Binding a DUF2283 domain-containing protein

How does a small protein hold on to a surface where acidic side chains lie among hydrophobic ones, and where much of what can be gripped is loop? That is the problem posed by this site on a DUF2283 domain-containing protein from a Chloroflexota bacterium. It spans several strands, their neighbouring loops and a proline-rich tail.

Here is the target: MEPVLPLSEDMADAIEVRVNEVGDILYLRFLRAKIATGREFGDWRNLDYDSEGRLIGVELIGLPRGVSLRGLPEADRIREALIAHGPPKLRVEGYEVFHPLNEPAPTV

We start from this 83-residue minibinder: MFYIFKGVIVSKVELELIHRVLAIAEKHEIPESSLEEFVKELQNAKSEEEVKSLIKKLFNKHGVSLGSNIKDALLEVIKKKFQ

Here is the predicted structure of the unmutated complex.
Amino acid sequence: MEPVLPLSEDMADAIEVRVNEVGDILYLRFLRAKIATGREFGDWRNLDYDSEGRLIGVELIGLPRGVSLRGLPEADRIREALIAHGPPKLRVEGYEVFHPLNEPAPTV
Amino acid sequence: MFYIFKGVIVSKVELELIHRVLAIAEKHEIPESSLEEFVKELQNAKSEEEVKSLIKKLFNKHGVSLGSNIKDALLEVIKKKFQ
């Protein structure tokens, strides 16, 4: 009798999610490759490509205001990754992504 | 109120600017030493034009071209610094 093991097929785990220290810029990386070119894709959204034209990642700017995922390549996959693995303050409401500014710790 | 970034004392606005610059620098794998130089030079900048020049110097040294989305985001903070 063979045991039945759960299979993990969550493609969202393949996308690296990083929000900068201030909390206002989100980077989603699909590939570990050097950025060769970038393209603006609507308001506050940038797409980065490697030298072979493969999509490396997506940059979303202005998270406190909210940034739309609509129309992005892999939009559904991105949405799932943000819900599953986004940092605690990141909010996804439909296809809109929000993050408040982080308050840095003062010193001296 | 003051903050520390890599051993340098900075204002809240300067920290905001540094972290936006850092987000771009990190994705392009710009060396940490270049960022540290930028931060030190930022302390002596006395105008918006000087800050813009420092940012251009950093990214041009590493072959990085900035798009308008990022330039606008940086400009918002640069203007705050000199208000």
């Amino acid at each position: 009798m063979e045991p039945v093991l759960p299979l993990s097929e969550d493609m969202a785990d393949a996308i690296e999610v990083r929000v900068n220290e201030v909390g206002d810029i989100l980077y989603l990386r699909f590939l570990r490759a050097k950025i060769a070119t970038g393209r603006e894709f609507g308001d506050w959204r940038n797409l980065d490509y490697d030298s072979e034209g493969r999509l490396i990642g997506v940059e979303l700017i202005g998270l406190p205001r909210g940034v739309s995922l609509r129309g992005l390549p892999e939009a559904d996959r991105i949405r799932e990754a943000l819900i599953a693995h986004g940092p605690p303050k990141l909010r996804v409401e439909g296809y809109e992504v929000f993050h408040p500014l982080n308050e840095p710790a003062p010193t001296v | 109120m003051f903050y520390i970034f890599k051993g340098v004392i900075v204002s809240k606005v300067e920290l905001e600017l540094i972290h936006r610059v850092l987000a771009i620098a990190e994705k392009h794998e710009i060396p940490e030493s270049s960022l540290e130089e930028f931060v030190k030079e930022l302390q002596n900048a006395k105008s918006e034009e000087e800050v813009k020049s420092l940012i251009k110097k950093l990214f041009n040294k590493h072959g990085v071209s900035l798009g308008s989305n990022i330039k606008d985001a940086l400009l918002e903070v640069i203007k705050k610094k000199f208000q």

Every structure and every effect on binding here is a prediction model's judgement, not a measurement.

At the outset, the binder's first residues lie along the target's tail, P104 to T107. Its first helix crosses target V22 and I25, with binder K27 forming salt bridges to target D48 and E59, while its fourth helix meets the region around target W44. Each mutant is made from, and compared with, the best design so far, which we call the parent.

We begin with H19R+R20N+A73S, and predicted affinity falls sharply. In the parent's first helix, H19 rests against target E21 and V22, and R20 lies on target I25 and pairs with D24. Binder A73 only grazes the target. The model cannot place the mutant reliably, so we cannot inspect its contacts or single out a replacement.

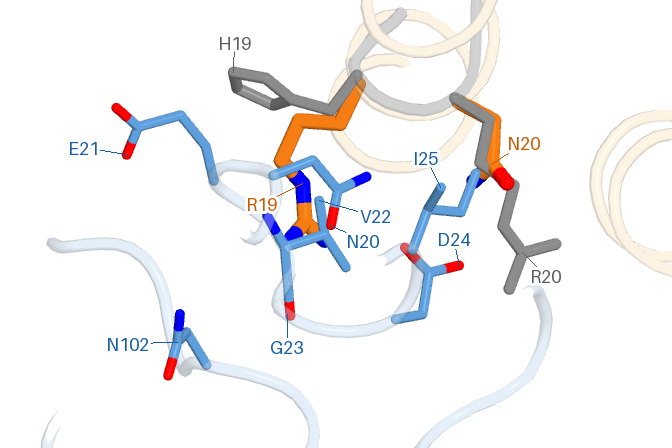
H19R+R20N laid onto the parent's pose near target E21, V22, D24 and I25, with old side chains gray, new ones orange and target residues blue. Throughout, dashed lines are the polar contacts of just the one model drawn; the text goes by what most predictions agree on, which may be fewer bonds.

With K12D, predicted binding is much weaker. Binder K12, in the first helix, forms a salt bridge with target E103. The mutant has no dependable pose, but a reasonable inference is that aspartate turns that attraction into repulsion.

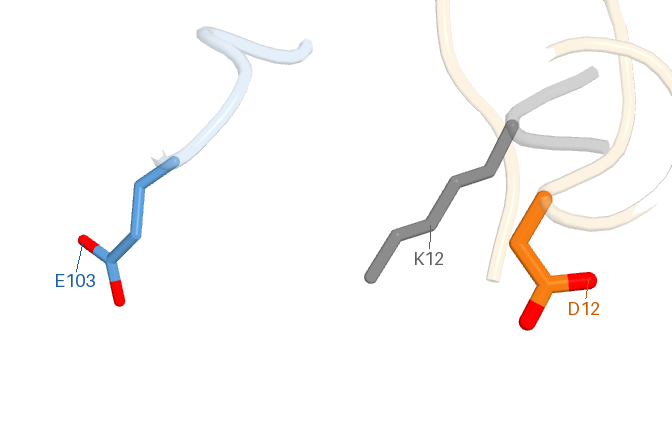
K12D beside target E103.

F2H+Y3T+E76M makes the modelled interaction far weaker. The parent's F2 makes a backbone hydrogen bond with target T107, and its Y3 lies along target P104, A105 and P106. Neither new residue keeps a steady contact, and the salt bridge to target E103 disappears too. Binder M76 gains packing against target W44, but that apparently cannot make up for a loosened tail.

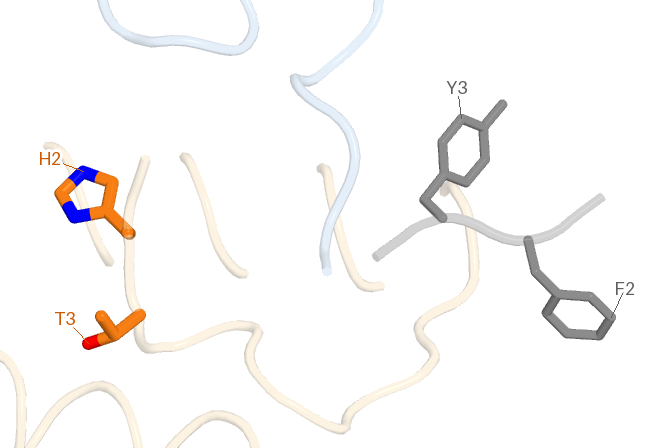
Y3T and F2H, with the parent laid onto the new pose and no target residue near enough to draw.

F2A+Y3F+N69V is much less likely to bind, by the model. Besides altering the tail-binding segment, it replaces N69 in the fourth helix, which hydrogen bonds to target N46 and the backbone of W44 and R45. A valine side chain cannot make such bonds, though with several replacements and no trustworthy pose, the cause stays open.

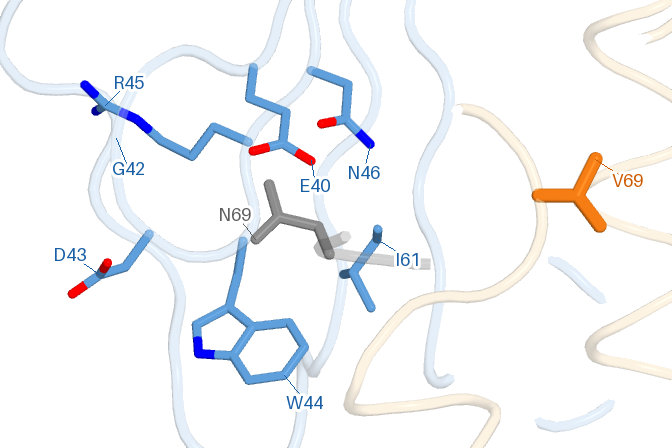
N69V laid onto the parent's pose, among target E40, W44, R45 and N46.

For F2L+L15Y+S68K, predicted affinity increases. Binder L2 keeps the backbone bond to target T107 and adds packing against V108. In the first helix, L15 touches only target P104, whereas the larger tyrosine also reaches E21 and V22. Binder K68 gives up serine's hydrogen bond to target E40 but keeps the backbone one, and its neighbour N69 gains contact with target G42 and D43. Broader packing may explain the gain, though the credit belongs to the set. This mutant becomes the parent.

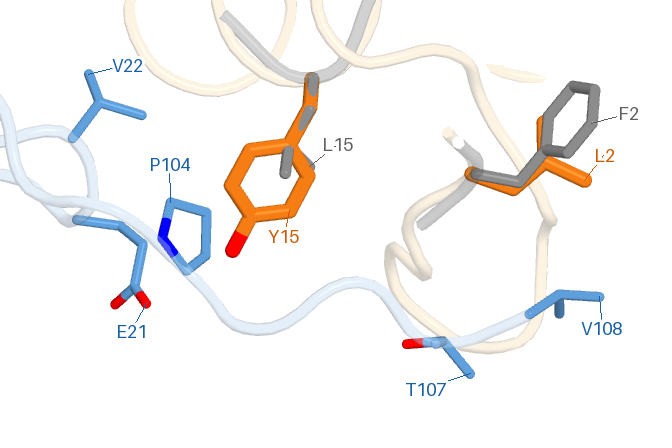
L15Y and F2L with target E21, V22, P104, T107 and V108.

Next comes H19K, and predicted affinity decreases steeply. Lysine still touches target E21 and V22, and even adds a salt bridge to E21. However, the backbone hydrogen bond to target N20 goes, binder Y15 leaves target V22, and binder R20 and A23 leave target I25. The compact histidine ring seems to seat this helix in a way that a flexible, charged chain does not.

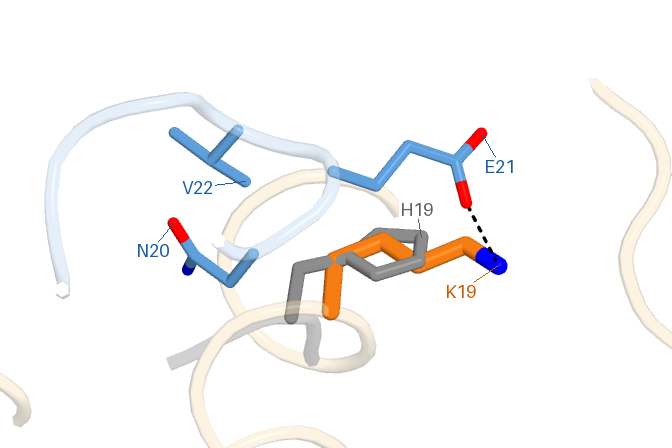
H19K beside target N20, E21 and V22.

With I70Q, the modelled interaction gets stronger. The parent's isoleucine, in the fourth helix, rests on target I61, while glutamine instead hydrogen bonds to target E59. An amide can donate to a carboxylate without bringing a charge of its own, which plausibly suits this acidic strand. Farther away, binder L2, Y3 and I4 gain hydrogen bonds to the tail. We carry Q70 forward.

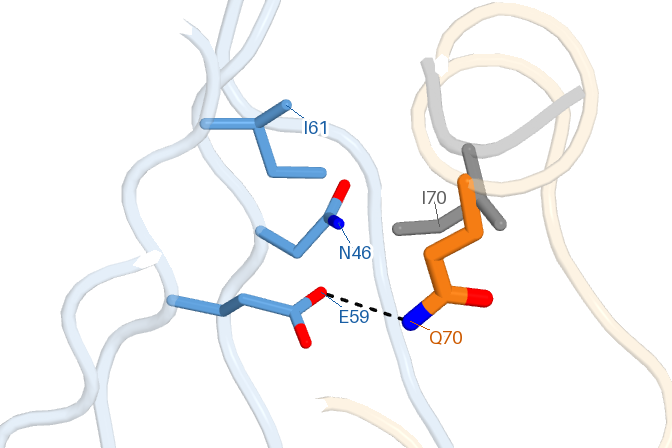
I70Q among target N46, E59 and I61.

R20L+E26K+N69D gives far weaker predicted binding. Binder L20 keeps contact with target I25 but loses arginine's links to G23 and D24. Binder K26 brings a positive charge near target R18, and binder D69 brings a negative one near target E40 while losing hydrogen bonds to G42, R45 and N46. The hold on the tail also slackens. Repulsion is a likely contributor, but neither charge is tested alone.

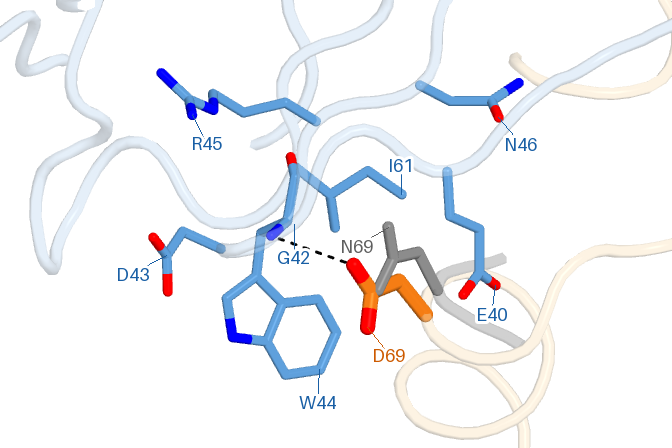
N69D with target E40, G42, W44, R45 and N46.

Predicted affinity rises with M1N+E16V+R20I. At the binder's tip, N1 touches target P106 just as methionine does. In the first helix, V16 removes a negative charge near target D24 and only brushes V22. Binder I20 gives up the salt bridge to target D24 and the hydrogen bond to G23, yet stays against G23 and I25. That bridge is therefore dispensable here, and relief of repulsion may help. All three replacements pass into the new parent.

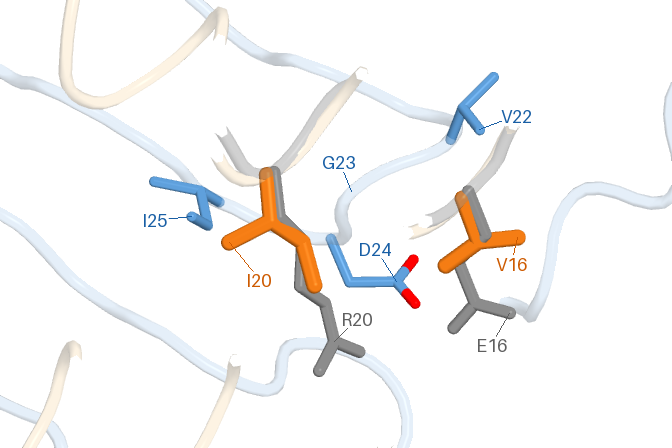
R20I and E16V near target V22, G23, D24 and I25.

For I20E+K27R+A73V, predicted affinity falls a long way. Binder E20 loses contact with target I25, placing a charge where a hydrophobic group fits. Binder R27 keeps the salt bridge to target E59 but not the one to D48. Either loss could matter, and new packing between binder V73 and target I61 does not compensate.

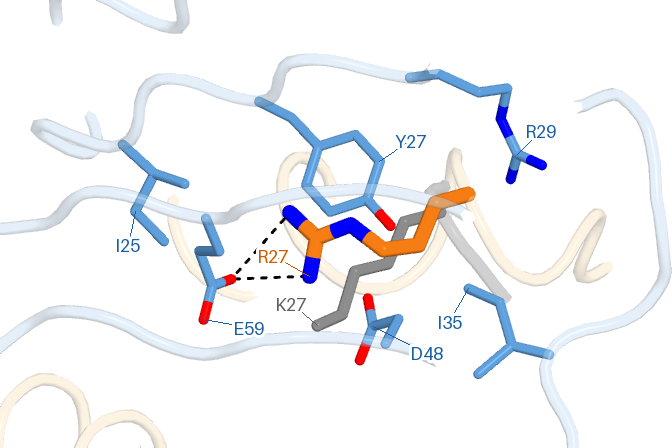
K27R among target Y27, I35, D48 and E59.

Y3F+N69Y+Q70E leaves predicted affinity about the same. Binder F3 retains the packing along the tail's prolines without tyrosine's hydrogen bond. Binder Y69 spreads over target E40 and G42 to W44, trading some hydrogen bonding for packing. Binder E70 touches target E59 but now opposes its charge. Gains and losses may cancel, and the parent stays.

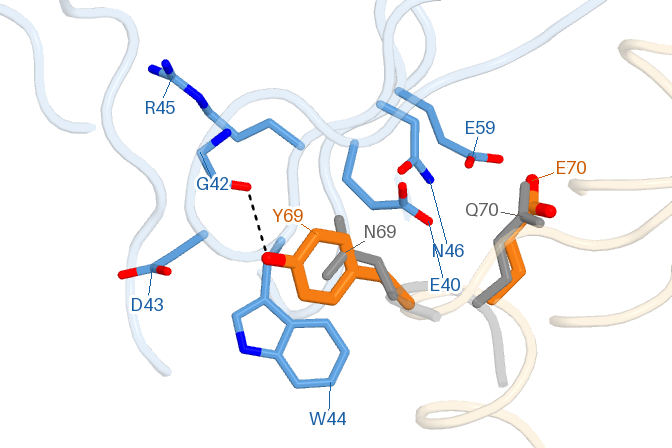
N69Y+Q70E with target E40, G42, D43, W44 and E59.

With I4N+H28Y+E29A, predicted binding is essentially unchanged. In the binder's strand, N4 loses packing against target T107 and V108 but preserves the backbone bond to T107, and binder I9 picks up V108. Binder Y28 rests on target I35 as histidine does, and A29 loses only a glancing contact with target R32. The main interactions seem to survive, and we keep the parent.

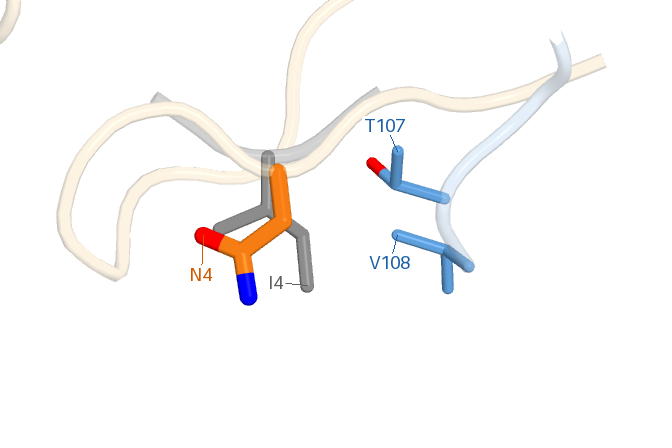
I4N beside target T107 and V108.

The modelled interaction holds roughly steady with K12Y. Tyrosine lies against target E103 in place of the salt bridge. Set beside K12D, this suggests that the position can do without a positive charge but tolerates a negative one poorly. The parent retains K12.

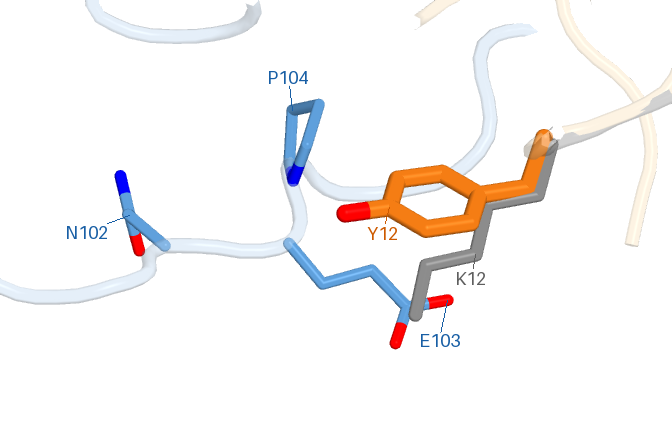
K12Y with target N102, E103 and P104.

L2V+H19Y+H28N is far less likely to bind, by the model. Binder V2 loses the backbone pairing with target T107 and V108, and its neighbours Y3 and I4 lose hydrogen bonds to the tail. Binder Y19 keeps the backbone bond to target N20 but lacks histidine's additional hydrogen bond and packing there. Binder N28 scarcely reaches target I35. Several regions loosen together, so we cannot divide the blame.

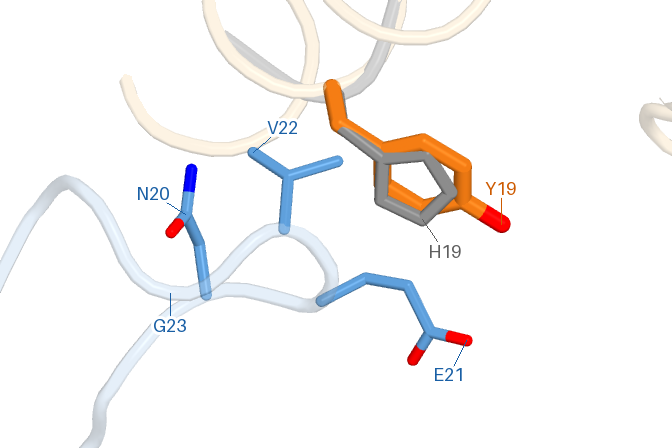
H19Y near target N20, E21, V22 and G23.

S53A+N69Q+I78V makes little difference to predicted affinity. Binder positions 53 and 78 have no lasting contact with the target before or after. Binder Q69 loses hydrogen bonds to target G42, R45 and N46, but holds on to W44 and engages E40. As with tyrosine, a different neutral, polar side chain appears acceptable here. The parent is unchanged.

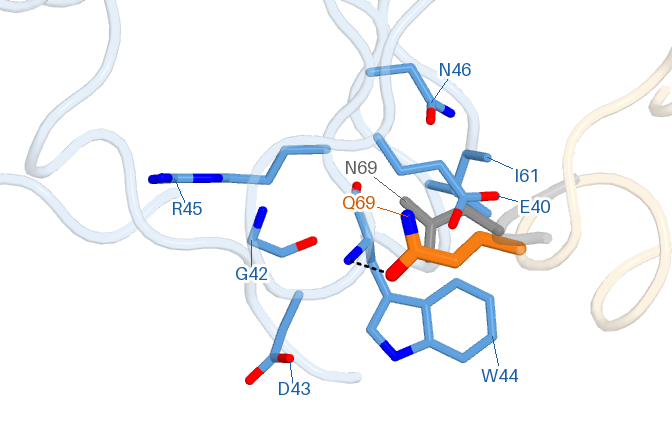
N69Q among target E40, G42, W44, R45 and N46.

With I4Q+H19L+A23W, predicted affinity decreases greatly. The parent's small A23 fits against target N20 and I25. Tryptophan reaches further, to target R18, V19 and Y27, and hydrogen bonds to E59. Meanwhile, binder L19 loses the bonds to target N20, binder Y15 and I20 lose packing on target V22, G23 and I25, and binder Q4 keeps only part of the tail contact. The bulky ring may prop the helix away, although losing histidine could also account for the result.

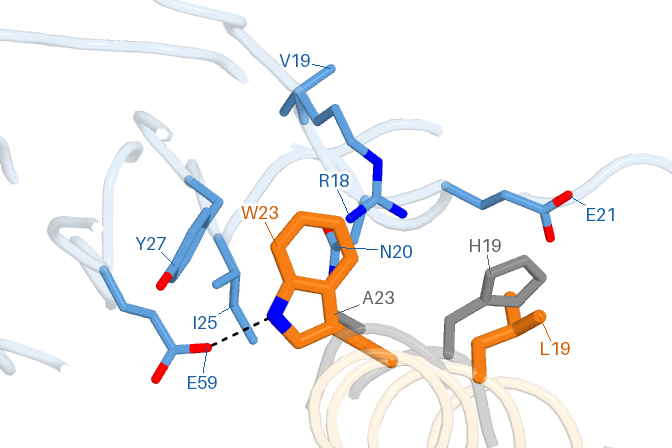
A23W and H19L with target R18, N20, I25, Y27 and E59.

The best design overall combines F2L+L15Y+S68K, I70Q and M1N+E16V+R20I, and its predicted binding is far stronger than that of the starting design.

Its sequence is: NLYIFKGVIVSKVEYVLIHIVLAIAEKHEIPESSLEEFVKELQNAKSEEEVKSLIKKLFNKHGVSLGKNQKDALLEVIKKKFQ

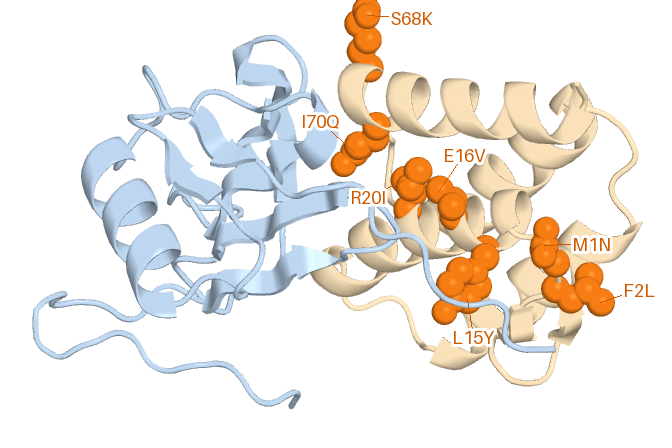
The whole final complex, with the target pale blue, the binder pale orange and side chains that differ from the start as orange spheres.

So what does this target want? Along its tail, the predictions favor backbone pairing with T107 and V108, supported by leucine at binder position 2 and an aromatic ring at position 3 against the prolines. Position 4 seems more forgiving while its backbone bond survives.

In the binder's first helix, they favor Y15 spanning target V22 and P104, histidine at 19 against target N20, and uncharged residues at 16 and 20, with isoleucine at 20 covering target I25. The best design also keeps a small residue at 23, glutamate at 26 facing target R18, and lysine at 27 reaching target D48 and E59. Of these, only H19 is tested alone. In the fourth helix, the predictions favor glutamine over isoleucine at 70, beside target E59, and a neutral hydrogen-bonding residue at 69 against target W44.

They argue against aspartate at binder position 12, against replacing H19, and against loosening the tail. More tentatively, they disfavor bulk at 23 and like charges at 26 and 69, although glutamate at 70 is tolerated in one combination. A new salt bridge or a larger side chain is a poor bargain, in these predictions, when the surrounding helix loses its fit.